A tryptophan set in a helix, with a leucine about a turn away on either side, marked the binding site on this target, a putative PIN-family toxin of a toxin-antitoxin system from the DPANN group. The binder was a 119-residue nanobody, numbered here sequentially rather than by an antibody scheme. Nothing was measured: all structures and outcomes came from computational prediction.

Target sequence: MRVILDTNVFISGIFWEGNYCSQIIDLWMKGKFELVVSKDTLDELVKTLKSFKIPLKIDLIEDWRKLLIENSICIETSHKLNVIKEDPDDDKFLETAIEGKAEIIVSQDNHLLRLKEFQGIKIITPKEFLDVVGDSI

Starting nanobody: QLQLVETGGGLVKPGGSLRLSCVVSGFSLILYYMAWVRQAPGKELEWVSSIYAFNGRTYYEDSVKGRFTISTDNAKNTLYLQMSSLKPEDTAVYYCARKGIRTGGFDYWGQGTQVTVSS

This is the structural model for those sequences.
């Protein structure tokens, strides 16, 4: 199963424990699903980590990028979308999902979530995702 | 080149304490589940404790809960096991290990350090 995590799902999952996002990160680290990333989604993650209120060393942020590249389906996007008018930066997750043939986008962003589905790709909350994968466990 | 090097083992009396260290090079330990695994003479490998240092999550085998504390010094890229209230059954070779991401097991191991608890 090919899955995209929005930036806030990833951040919430790695910095804190005992939440839905941390359980999703644990499932990924156990190999329960394939994570899909692109240059654009990785660049957004790195930018968010650099500006995050909990300071991280630059070397550690780059180590996260390397770990994700080595353990994810990495694709390049070539087609730009114009779907999320309120936040065009979110289009990168849709673009990545199409190019990476993702089945699911996991998001906490209401702009993405209100789409519910885009070209057969489901857009769901972390809780909804755990219900889908939890039935498989 | 990845390396894990354990130190701090030795001979100690029952009720004593030891601190094991594992110096890691070639990767940032904070990004991985790190573990202590032990092997007593003539026995199988036994998982002791794990840590995911990025968020501070720790796990302990039941027989060591309350006696052992796993920790890291991320600036030194070093994993620790503080052992207290040591018992003869804690006698083993103690290994530092890294859990592989998505590989279903531990992918890198140290050479081990001997802990002997004897009256």
């Amino acid at each position: 199963m090919r899955v995209i995590l929005d930036t806030n799902v990833f951040i919430s999952g790695i910095f804190w424990e005992g939440n839905y996002c941390s359980q999703i990160i644990d499932l990924w680290m156990k190999g329960k699903f394939e994570l899909v990333v692109s240059k654009d989604t990785l660049d957004e993650l790195v930018k968010t980590l650099k500006s995050f209120k909990i300071p991280l060393k630059i070397d550690l942020i780059e180590d996260w990028r390397k770990l994700l590249i080595e353990n994810s389906i990495c694709i390049e996007t070539s087609h730009k979308l114009n779907v999320i008018k309120e936040d065009p930066d979110d289009d990168k997750f849709l673009e990545t999902a199409i190019e990476g043939k993702a089945e699911i986008i996991v998001s906490q962003d209401n702009h993405l979530l209100r789409l519910k589905e885009f070209q057969g790709i489901k857009i769901i909350t972390p809780k909804e995702f755990l219900d889908v994968v939890g039935d498989s466990i | 080149q990845l390396q894990l090097v354990e130190t701090g083992g030795g001979l100690v009396k029952p009720g004593g304490s030891l601190r094991l260290s594992c110096v890691v090079s070639g990767f940032s330990l904070i990004l991985y589940y790190m573990a202590w695994v032990r092997q007593a003479p003539g026995k199988e490998l036994e998982w002791v404790s794990s840590i995911y240092a990025f968020n501070g999550r720790t796990y302990y085998e039941d027989s060591v809960k309350g006696r052992f504390t796993i920790s890291t010094d991320n600036a030194k890229n070093t994993l620790y096991l503080q052992m207290s209230s040591l018992k003869p059954e804690d006698t083993a070779v103690y290994y530092c290990a890294r859990k592989g991401i998505r590989t279903g097991g531990f992918d890198y191991w140290g050479q081990g350090t001997q802990v002997t608890v004897s009256s």

At the outset, the nanobody's CDR1 lay along the helix bearing that tryptophan, Trp64. CDR2 reached the target's Ile14, Phe15, Glu17 and Asp26, and CDR3 covered the area around its Met29. Each trial made one mutation in the baseline, the best design up to that point.

The first trial changed Arg102 to Asp in CDR3, and the variant was predicted to underperform the baseline by a wide margin. The arginine had hydrogen-bonded to the backbone of target Trp28, Met29 and Phe33, lain against Gly31 and Asn71, and formed a salt bridge with Glu34. The aspartate variant could not be placed reliably. A short acid probably lacked the reach for this patch and was repelled by Glu34.

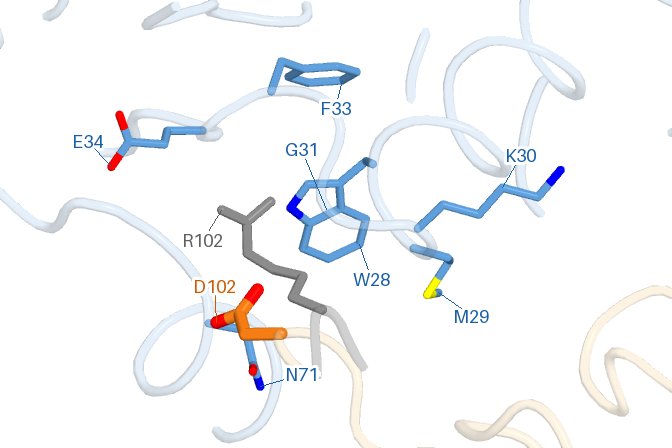
Arg102 to Asp, with the old side chain gray, the new one orange, and target residues including Trp28, Met29, Phe33 and Glu34 blue. Throughout, dashed lines are the polar contacts of just the one model drawn; a bond that most other predictions lack is treated as absent in the text.

Phe54 to Leu, in CDR2, yielded a binder expected to grip less firmly than the baseline. The ring had rested on target Ile14, Phe15 and Trp64, whereas leucine missed Phe15. Although still hydrophobic, the smaller side chain apparently covered too little of this aromatic patch.

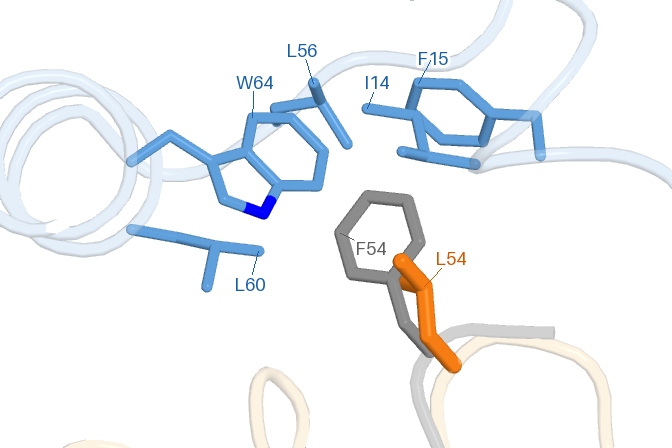
Phe54 to Leu among target Ile14, Phe15, Leu56, Leu60 and Trp64.

For Arg57 to Lys, also in CDR2, the computed verdict was a neutral change, and arginine stayed. Lysine reproduced both the packing against target Glu17 and the salt bridge with Asp26, suggesting that either long, positive side chain would serve.

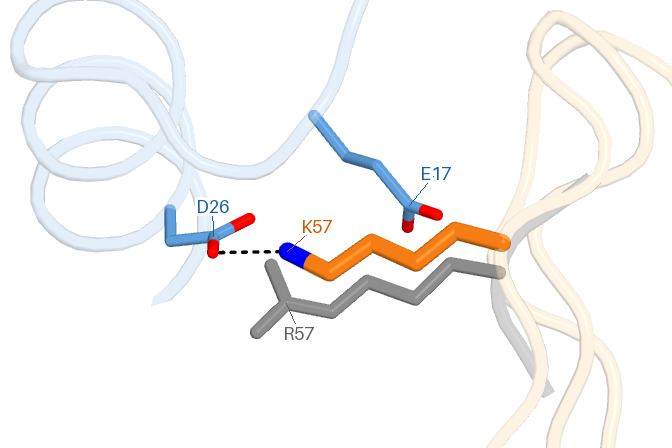
Arg57 to Lys beside target Glu17 and Asp26.

According to the prediction, Arg57 to Asn made the binder worse at holding the target. Its pose was too uncertain to read contacts from, but asparagine, being short and neutral, could not have replaced the salt bridge to target Asp26. Together with the lysine trial, this pointed to a need for charge, reach or both.

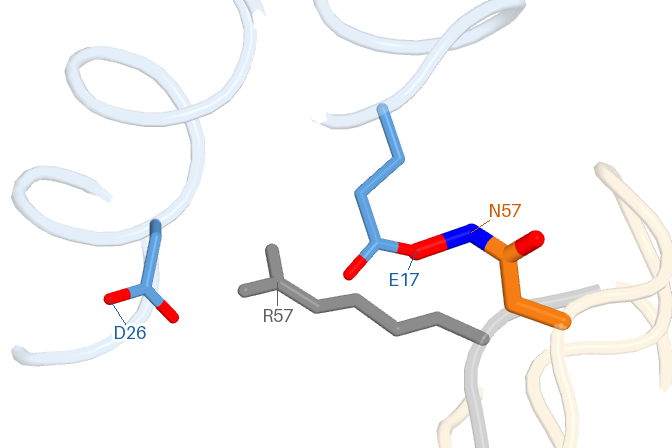
Arg57 to Asn beside target Glu17 and Asp26.

With Asn55 changed to Arg in CDR2, the modelled binder outperformed the baseline. Asparagine had only grazed the target from Gly13 to Glu17. Arginine hydrogen-bonded to the backbone of Gly13, Ile14 and Trp16 and formed a salt bridge with Asp26. Its positive tip, rich in hydrogen-bond donors, plausibly suited a spot where backbone carbonyls lay near an acid.

Elsewhere, binder Arg57 gained a salt bridge with target Glu17, and binder Ser28 and Ile101 settled against target Asp63 and Met29, respectively. Binder Tyr33 and Tyr52 lost contact with Met29, and Tyr33 gave up its hydrogen bond to Asp26. This variant became the baseline.

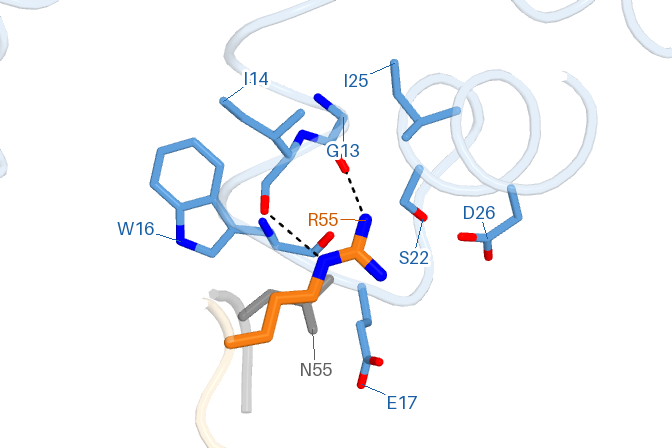
Asn55 to Arg near target Gly13, Ile14, Trp16, Glu17 and Asp26.

Arg55 to Met gave a weaker predicted grip than the new baseline. Methionine lay against target Ile14, Phe15 and Trp16, but the backbone hydrogen bonds and the Asp26 salt bridge were gone. Nonpolar packing seemed a poor exchange for them.

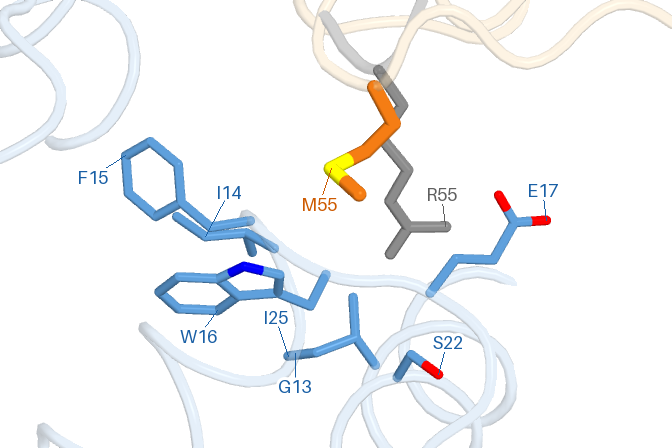
Arg55 to Met near target Gly13, Ile14, Phe15 and Trp16.

Leu31 to Ile, in CDR1, amounted to a neutral change in the model and was not kept. Leucine had touched target Leu60, Asp63, Trp64 and Leu67, and isoleucine retained all but Leu60. This helix face apparently tolerated different branching in a hydrophobic side chain of the same size.

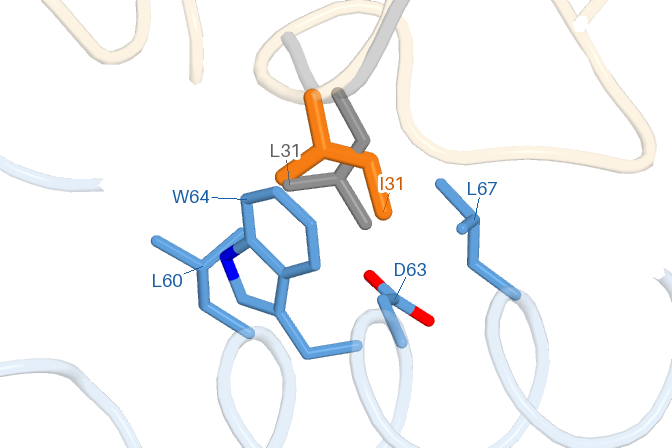
Leu31 to Ile against target Leu60, Asp63, Trp64 and Leu67.

By the prediction, Ser28 to Ala in CDR1 left the binder no better or worse at holding the target, so serine remained. Alanine lost the hydrogen bond to target Asp63 while staying in contact with it, which implied that the bond contributed little. Polar groups often do about as well bonding to water.

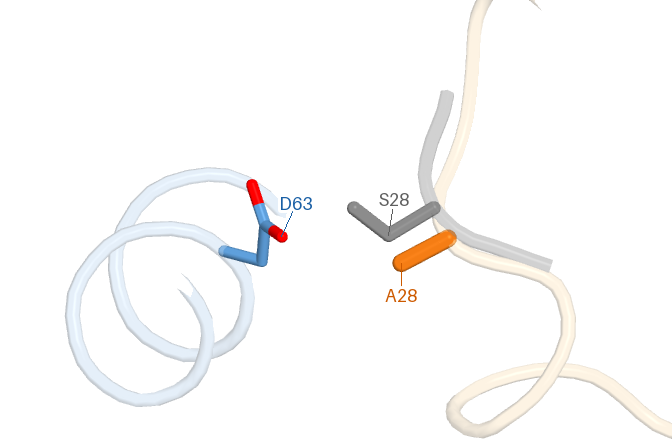
Ser28 to Ala beside target Asp63.

The variant with Thr103 changed to Phe, in CDR3, matched the baseline in the calculation and was set aside. Neither residue made lasting contact with the target, so the added ring presumably had nothing to bury itself against.

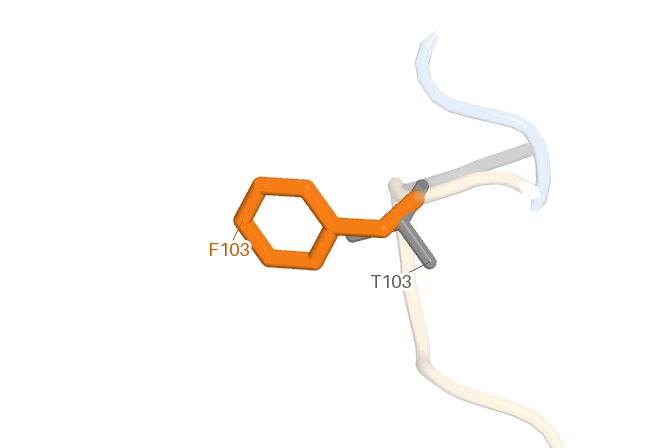
Thr103 to Phe, with no target residue near enough to draw.

Leu31 to Trp produced a binder predicted to grip far less firmly than the baseline. Leucine had nestled among target Leu60, Trp64 and Leu67, but with tryptophan no dependable arrangement emerged. Since isoleucine had been tolerated, excess bulk was the likely cause.

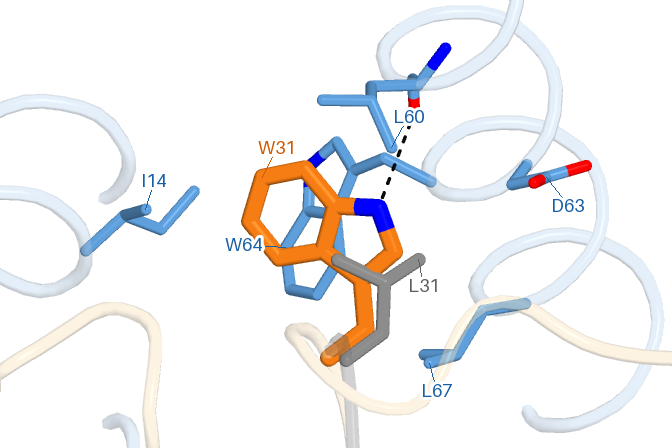
Leu31 to Trp with target Ile14, Leu60, Asp63, Trp64 and Leu67.

For Leu31 to Lys, the computed result was a large setback. The model again failed to settle on a trustworthy pose. Putting a charge in leucine's largely hydrophobic seat probably cost more than the nearby target Asp63 could repay.

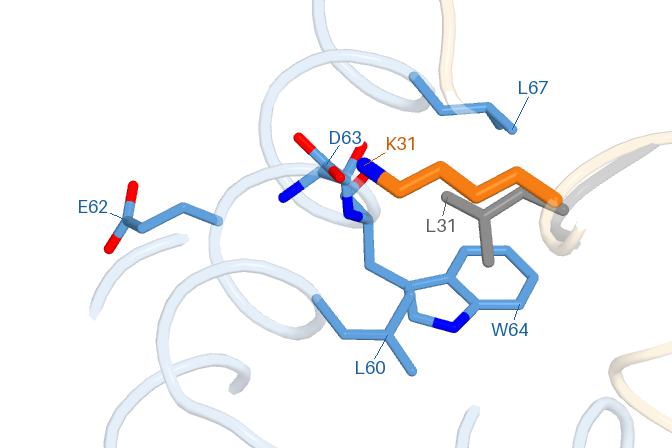
Leu31 to Lys, overlaid on the earlier design's pose, with target Leu60, Glu62, Asp63, Trp64 and Leu67.

According to the model, Thr103 to Val made the binder neither better nor worse at holding on, and threonine stayed. Where threonine had made no stable contact, valine just brushed target Met29. Binder Arg102 picked up a hydrogen bond to the backbone of target Trp28, without evident benefit.

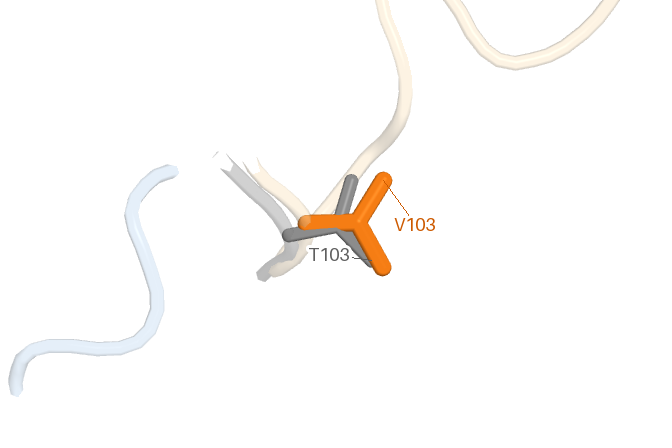
Thr103 to Val, with no target residue close enough to show.

Arg55 to Ile was predicted to underperform the baseline. Isoleucine leaned on target Phe15 and Glu17 in place of arginine's hydrogen bonds and salt bridge, and binder Phe54 lost the contact it had by then made with target Leu56. As with methionine, the missing polar bonds offered the simplest explanation.

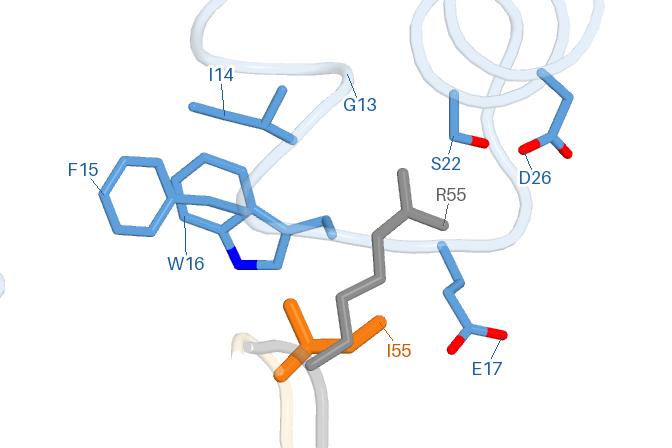
Arg55 to Ile near target Phe15, Trp16, Glu17 and Asp26.

Arg55 to Val yielded a far weaker modelled grip than the baseline. Valine also forfeited the polar bonds, and it reached only target Phe15. As the smallest of these hydrophobic replacements, it may have recovered the least through packing. Binder Arg102 gained its hydrogen bond to the backbone of target Trp28, but this did not offset the loss.

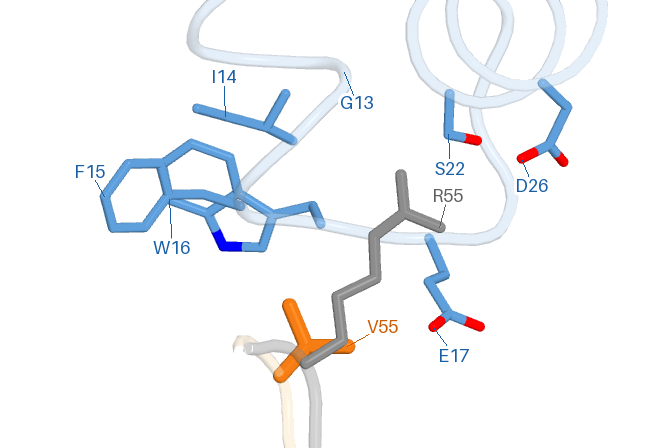
Arg55 to Val near target Ile14, Phe15, Trp16 and Asp26.

Phe54 to His came out of the calculation as a large setback. Histidine kept contact with target Phe15 and Trp64, even hydrogen-bonding to the latter, but let go of Ile14 and Leu56. Among other shifts, binder Arg57 gained a salt bridge with target Asp26, while binder Arg55 lost its bond to the backbone of target Trp16. A smaller, polar ring seemed ill suited to this greasy patch, despite the new bonds.

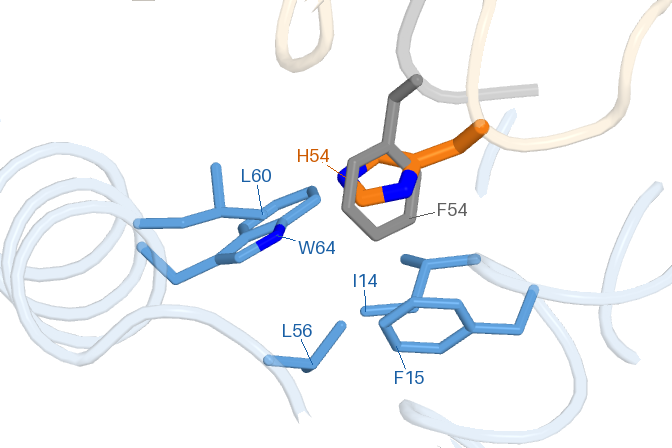
Phe54 to His among target Ile14, Phe15, Leu56, Leu60 and Trp64.

According to the prediction, Ser28 to Pro made the binder better at holding the target, and it was carried forward. Like alanine, proline rested against target Asp63 without serine's hydrogen bond, so the local contacts did not explain the gain. Its rigid ring may have steadied CDR1 or adjusted the overall fit: binder Tyr59 gained a hydrogen bond to target Glu17, and binder Arg102 one to the backbone of target Trp28.

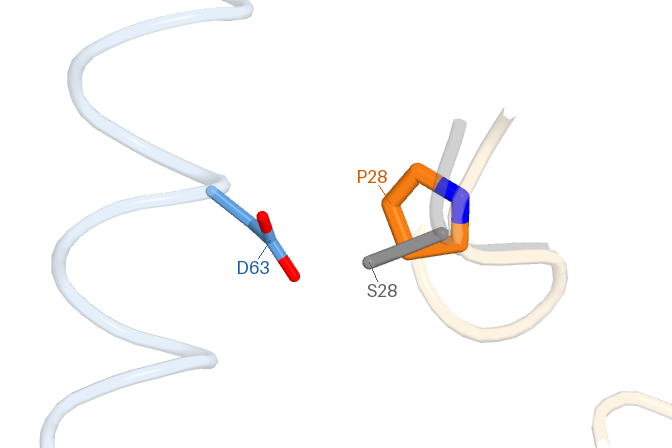
Ser28 to Pro beside target Asp63.

The best design overall combined Asn55 to Arg with Ser28 to Pro. It was predicted to be far better than the starting nanobody, and its interface was modelled with confidence.

Final nanobody: QLQLVETGGGLVKPGGSLRLSCVVSGFPLILYYMAWVRQAPGKELEWVSSIYAFRGRTYYEDSVKGRFTISTDNAKNTLYLQMSSLKPEDTAVYYCARKGIRTGGFDYWGQGTQVTVSS

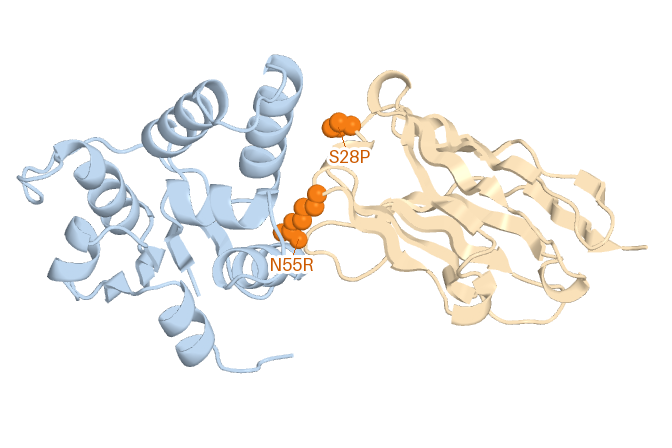
The final complex, with the target pale blue, the binder pale orange, and the side chains of Pro28 and Arg55 as orange spheres.

Against this target, the predictions favored a well-fitted hydrophobic center flanked by long, positive side chains. Around target Trp64, that meant phenylalanine at binder position 54 and leucine or isoleucine at 31. On the flanks, it meant arginines at 55 and 102 that could bond to the target's backbone, and arginine or lysine at 57 near the target's acidic Glu17 and Asp26. Proline was preferred at binder position 28, while 103 was indifferent to the residues tried. The changes to avoid were bulk or a positive charge at 31, a smaller or polar side chain at 54, hydrophobic replacements at 55, a short neutral residue at 57, and an acid at 102.